The target is a DUF1893 domain-containing protein from Vescimonas: MTDLERAKEALTTIDCTCALCRDEEVRTTQLRGVAPLLSWLEEGLSGWSVADRVVGAGAAWLYTLLHPAMVYAPVMSRRATAILTQYGVPYTCDEVAESILNRTGTGLCPMEEATANAADPQQALAAIRQKVQELRAMSGR

The starting binder is a nanobody (VHH): DVQLQESGGGLVQAGGSLRLSCAASGSLSSMLQVGWWRQAPGKEREFVARILDYDYAILADSVKGRFTISIDSAENTLALQMNRLKPEDTAVYYCFAKLTGDYWGQGTQVTVSS

Backbone model:
Amino acid sequence: MTDLERAKEALTTIDCTCALCRDEEVRTTQLRGVAPLLSWLEEGLSGWSVADRVVGAGAAWLYTLLHPAMVYAPVMSRRATAILTQYGVPYTCDEVAESILNRTGTGLCPMEEATANAADPQQALAAIRQKVQELRAMSGR
Amino acid sequence: DVQLQESGGGLVQAGGSLRLSCAASGSLSSMLQVGWWRQAPGKEREFVARILDYDYAILADSVKGRFTISIDSAENTLALQMNRLKPEDTAVYYCFAKLTGDYWGQGTQVTVSS
């Protein structure tokens, strides 16, 4: 099995939101949204094959900074695939969605909104970090 | 193996609302995808709405703005709130879940009269 195949298998056999594999070592997380990607950026992870439950534009921007060996998700947004292609991040998905919405389907995912005007990965990272702080402040007030 | 059981179908006047519910034997939040498909008489089964991960959803263009999909984690049920129903929404509605394979409920009939 390849590292990507191991990560994909972990995504369906372990209750996780995202799985990484490198040299047969598997890591998983139950953290939601972009939180695991931000944590792995701080850790300096690179070269891992990744299976993610879904990749929107926010996640895609962070993957341009994580330098993965390959990213798989069952569904990616159109904007996500454009970002990954532009920055040479290898990826595969089963389906491309024109838009990914919030959980009630009433509007865009917060990270899609936050990164809508980002022109490069560093602008996207700054916007994502600010949006995460805003969401935490709203829930923690 | 995941068991899915739909409820909430019925007859409703055009412009009315219905709420479909789907109970599952396994945790819905652990699935890669959960959602609703429908099949009208003589037509292919078609996509209605899906939740992809805790916070992400996609809906078919024909139902955007009228239908809302949600998971109640405490009850482990998937819901489809259908508003402003039209006769063309008449179909059998199937609960769907994806993990290693695709799992389908038996379906619930929704009939919208003009």

Residues are numbered sequentially along each chain, not by an antibody scheme. All structures and outcomes here come from computation rather than measurement.

The site combines a helix, strands and several loops. The binder's CDR1 hydrogen-bonds to target D15 and R53, while its L32 and the CDR3 residue L99 rest on the helix around target T12. CDR2 spans target R32, V54, V75, E95 and A97 and forms backbone hydrogen bonds with the loop carrying L101 and R103. Each variant is built on, and compared with, the incumbent, the best design so far.

## T100L

T100L, in CDR3, ranks lower than the starting design. The threonine only grazes target T12, and with leucine no reliable binding pose emerges. A purely hydrophobic side chain may suit this polar stretch of helix poorly.

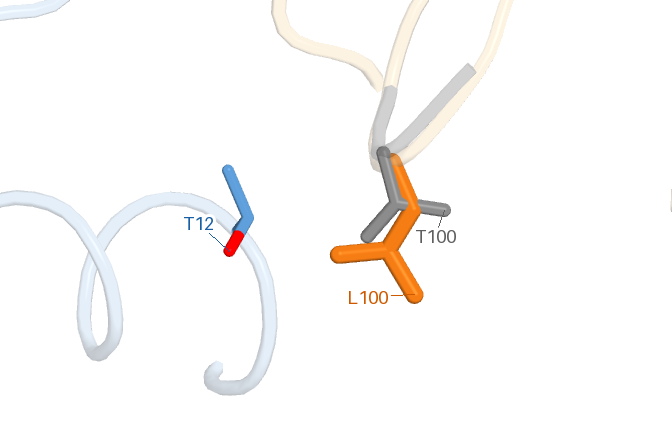
T100L beside target T12, with the old side chain gray, the new one orange and target residues blue. In every panel, a dashed line is a polar contact in that particular model; a bond that most other predictions lack is treated as absent in the text.

## I51D

The CDR2 swap I51D ranks lower. The isoleucine has no consistent target contact, yet the aspartate leaves the pose uncertain, so contacts do not explain the result. This position usually faces the nanobody core, where a charge could unsettle the loop.

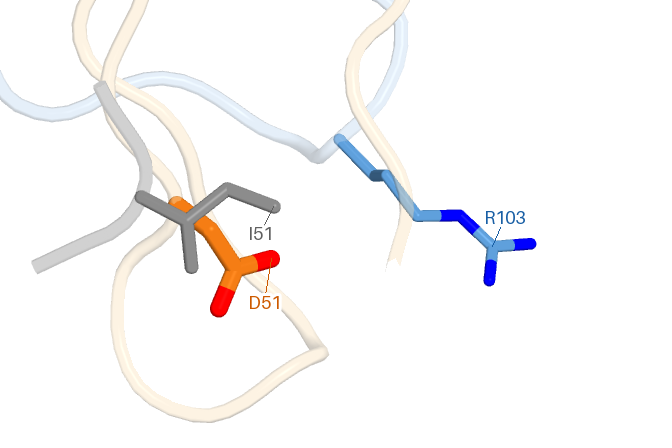
I51D, shown with target R103.

## R50Y

With R50Y in CDR2, the design ranks far lower. The arginine forms a salt bridge with target E95, which neutral tyrosine cannot reproduce, and the variant has no dependable pose. The charge pair probably helps anchor CDR2.

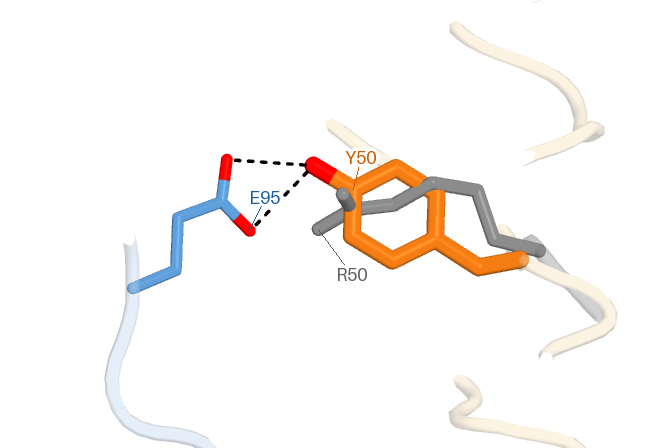
R50Y, shown with target E95.

## R50H

R50H also ranks far lower. The arginine's bridge to target E95 again gives way to an unresolved pose. Histidine is shorter and mostly uncharged at neutral pH, so both failures suggest a need for reach and positive charge.

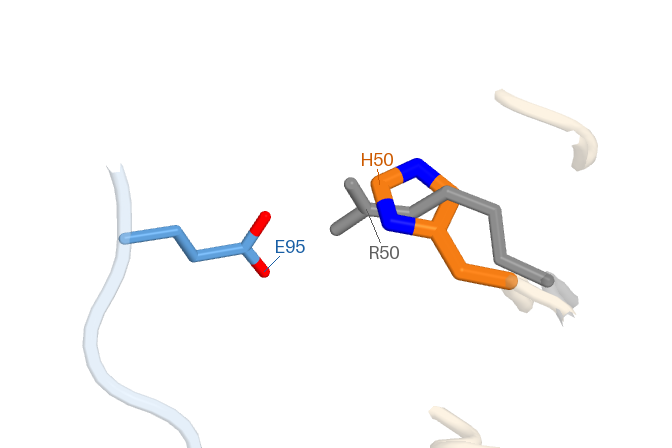
R50H and target E95 in close-up.

## I58F

Swapping in phenylalanine, I58F, gives a variant that ranks far lower. This CDR2 isoleucine lies against A97 on a target strand, whereas the variant cannot be placed with confidence. A rigid ring may be too bulky here.

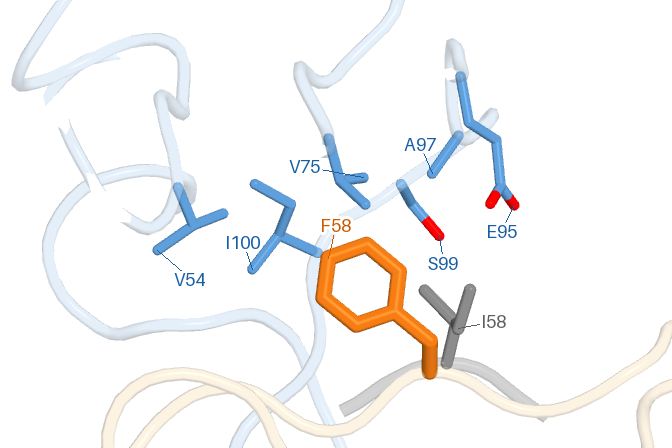
I58F with target V54, V75, E95, A97, S99 and I100.

## D53E

D53E, in CDR2, ranks lower. The aspartate packs against target R53 and V54; the glutamate keeps V54, loses R53 and hydrogen-bonds to the backbone of target G33. The new bond evidently does not compensate, perhaps because the longer side chain fits less well.

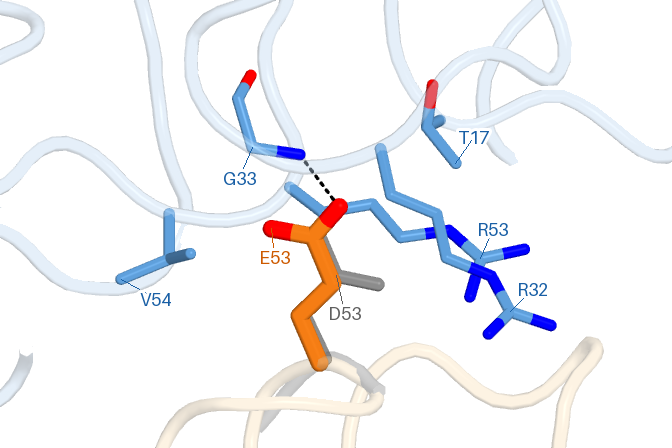
D53E with target T17, R32, G33, R53 and V54.

## I58E

The I58E variant ranks lower. Isoleucine offers target A97 a nonpolar partner, while glutamate yields no trustworthy pose. An acid is plausibly unwelcome against a methyl side chain and near target E95.

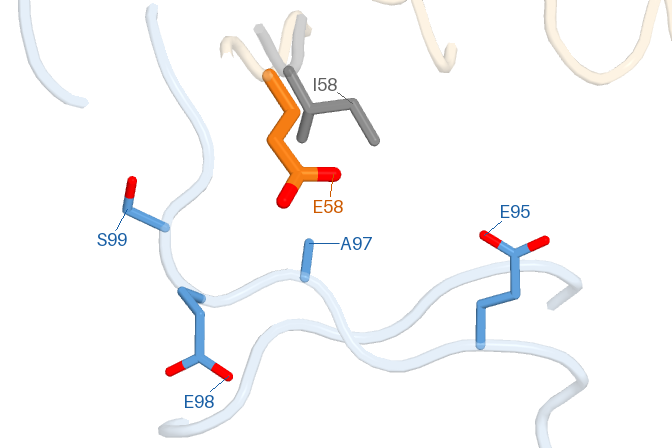
I58E with target E95, A97, E98 and S99.

## I58Y

I58Y ranks far lower. The isoleucine's fit against target A97 is replaced by an uncertain pose, as with phenylalanine. Both aromatics fare worse than glutamate, suggesting that ring bulk costs even more than charge.

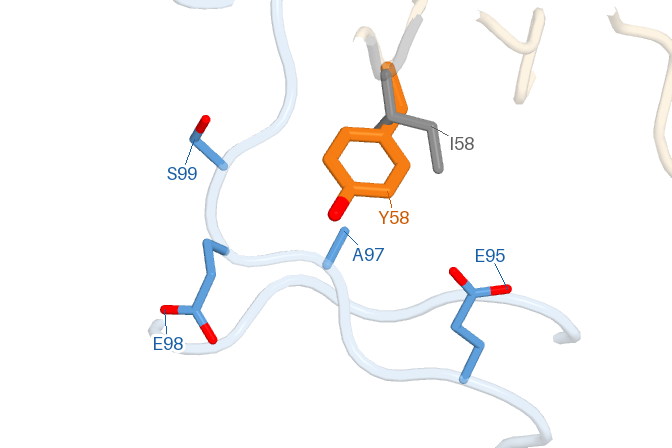
I58Y, shown with target E95, A97, E98 and S99.

## L99G

L99G, in CDR3, leaves the ranking about unchanged, and the starting design remains the incumbent. The leucine rests on target T12, which glycine merely brushes, and binder S30 loses its hydrogen bond to target D15. Neither contact appears essential.

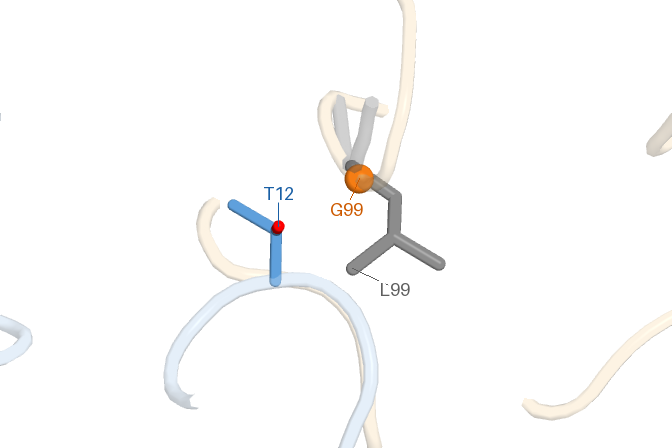
L99G beside target T12.

## L52I/L99M

The paired swaps L52I/L99M rank lower. Binder I52 still meets target V54 and V75, and M99 still meets T12. Elsewhere, binder D53 gains a salt bridge and a backbone hydrogen bond with target R32, and A57 reaches target R103, while S30 loses target D15 and L32 loses T12. These mixed changes give no clear cause, and neither swap can be singled out.

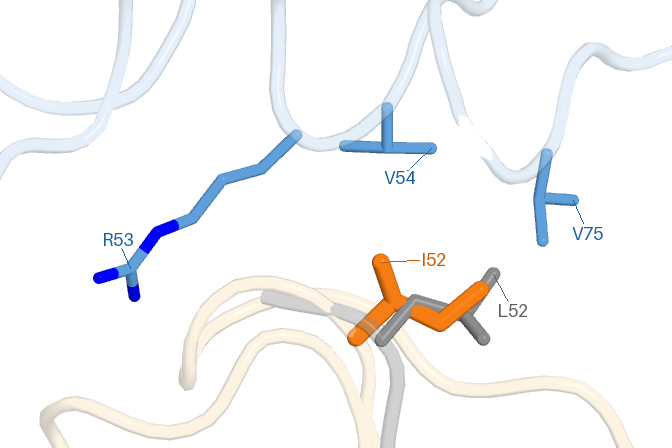
L52I with target R53, V54 and V75.

## D53S

D53S ranks far higher and becomes the incumbent. Serine keeps the aspartate's contact with target R53 but leaves V54, and binder I58 now also packs against target I100. A small neutral residue may let CDR2 settle closer and avoid the cost of burying a charge, even though target arginines lie nearby.

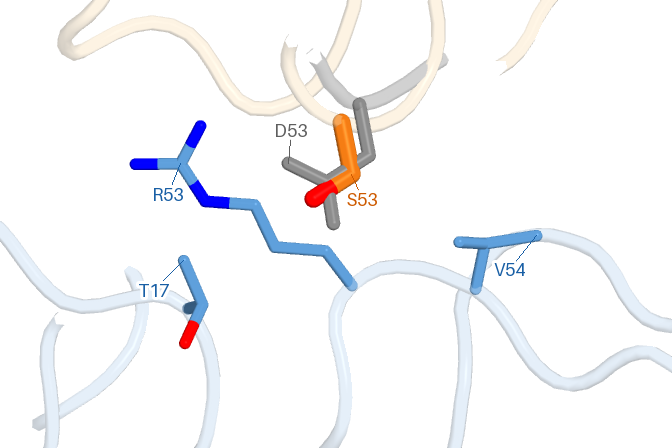
D53S with target T17, R53 and V54.

## D55R/Y56E

Combining D55R/Y56E in CDR2 produces a design that ranks far lower. In the incumbent, D55 has a salt bridge with target R32 and a backbone hydrogen bond with R103, while Y56 covers target G33, V54, I100 and C109. The variant has no reliable pose. It likely sets an arginine against arginines and an acid against a hydrophobic patch, though the two effects cannot be separated.

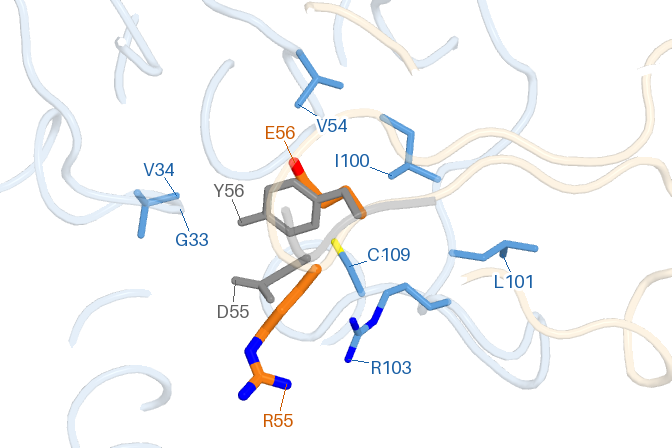
D55R/Y56E with target G33, V34, V54, I100, L101, R103 and C109.

## S53G/A57V

S53G/A57V ranks about level with the incumbent and is not carried forward. Glycine keeps little of the serine's contact with target R53. Valine, also in CDR2, retains the alanine's backbone bond to target L101 and adds packing against R103. Binder Y56, I58 and framework T68 lose target G33, I100 and T104, respectively. The swaps may each be neutral or may offset one another.

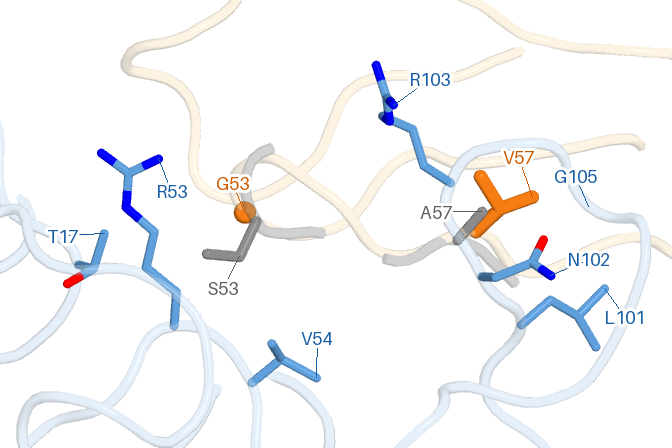
S53G/A57V with target T17, R53, V54, L101, N102, R103 and G105.

## L32V/S53Y

The variant L32V/S53Y ranks far lower. In CDR1, the shorter valine loses the leucine's hold on target L11 and T12, while tyrosine extends the serine's contact from target R53 to V54. Binder S29, S30 and M31 lose their hydrogen bonds to target R53 and D15, although binder K64 gains one to target S99. CDR1 seems to be displaced, and either swap could be responsible.

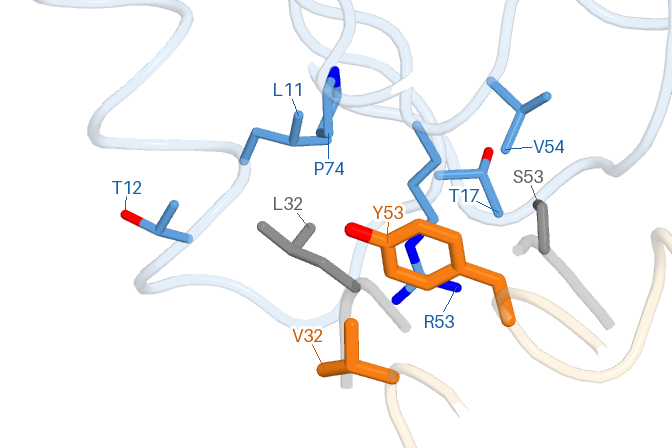
L32V/S53Y with target L11, T12, T17, R53, V54 and P74.

## T100R

T100R ranks higher and joins D53S in the incumbent. Where threonine hardly reaches target T12, arginine packs against it and forms a hydrogen bond. Binder L32 gives up T12, and binder T68 shifts from target T104 to T106. Given the leucine result, a long polar side chain seems to suit this helix better than hydrophobic bulk.

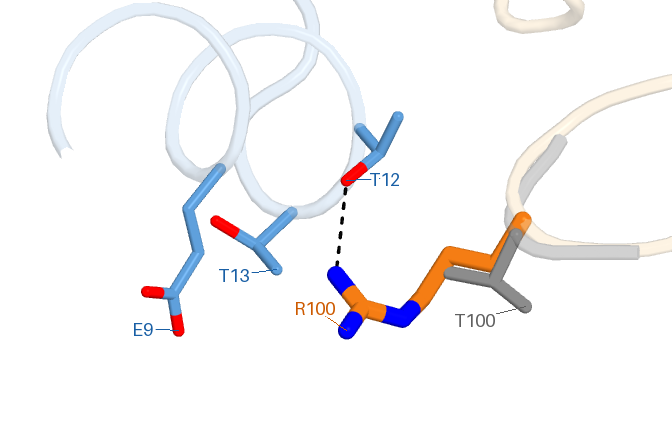
T100R with target E9, T12 and T13.

## A57V/I58L

Together, A57V/I58L rank higher, and both are retained. Valine keeps the alanine's backbone bond to target L101 and its packing against R103; leucine, like isoleucine, meets target A97 and I100. Binder D55 loses packing against target R32, T68 loses target T106, and I69 loses a backbone bond to target T104. The contacts do not explain the gain. A subtly better fit is possible, but neither swap is tested alone.

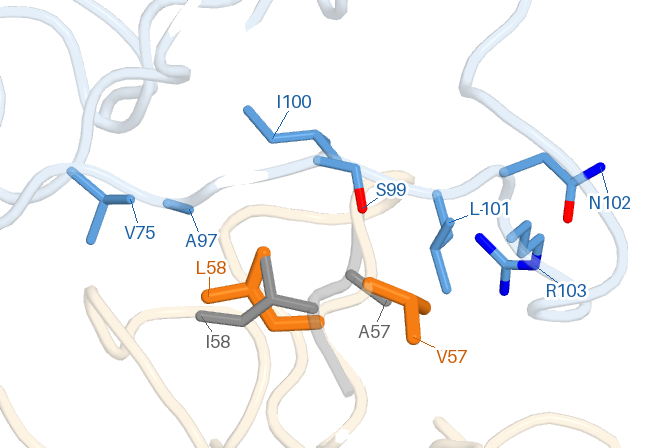
A57V/I58L with target V75, A97, S99, I100, L101, N102 and R103.

## The resulting design

The best design, D53S/A57V/I58L/T100R, ranks far higher than the start: DVQLQESGGGLVQAGGSLRLSCAASGSLSSMLQVGWWRQAPGKEREFVARILSYDYVLLADSVKGRFTISIDSAENTLALQMNRLKPEDTAVYYCFAKLRGDYWGQGTQVTVSS

Its interface is predicted with confidence. In this model, binder R100 forms a salt bridge with target E9, and binder D55 forms salt bridges with target R32 and R103.

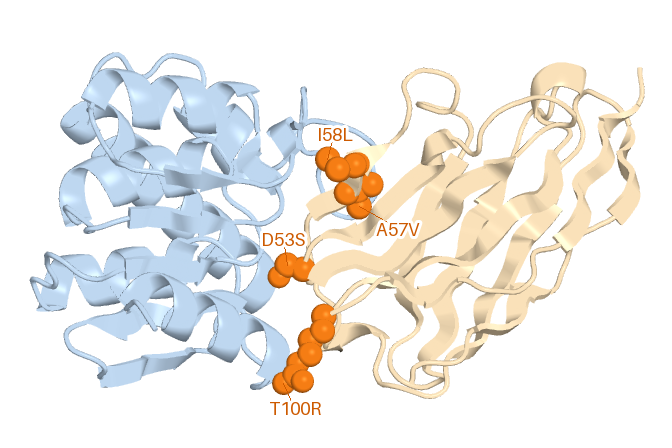
The final complex, with the target pale blue, the binder pale orange and side chains that differ from the start as orange spheres.

## What the target wants

The predictions favor an interface carried by CDR2. They point to arginine at binder position 50, facing target E95; a small neutral residue, preferably serine, at 53; and an aliphatic side chain at 58, against target A97 and I100. Binder V57 and L58 are favored as a pair, with the backbone at 57 bonded to target L101. Binder D55 beside the target arginines and Y56 on the hydrophobic patch are best retained, although they are tested only together.

Along the target helix, the predictions favor arginine at binder position 100 and tolerate glycine at 99. Binder L32 and the CDR1 hydrogen bonds to target R53 appear worth preserving.

They disfavor tyrosine or histidine at binder position 50, aspartate at 51, acids at 53, aromatics or glutamate at 58, and leucine at 100. The pairs L52I/L99M, D55R/Y56E and L32V/S53Y are also predicted to be worth avoiding.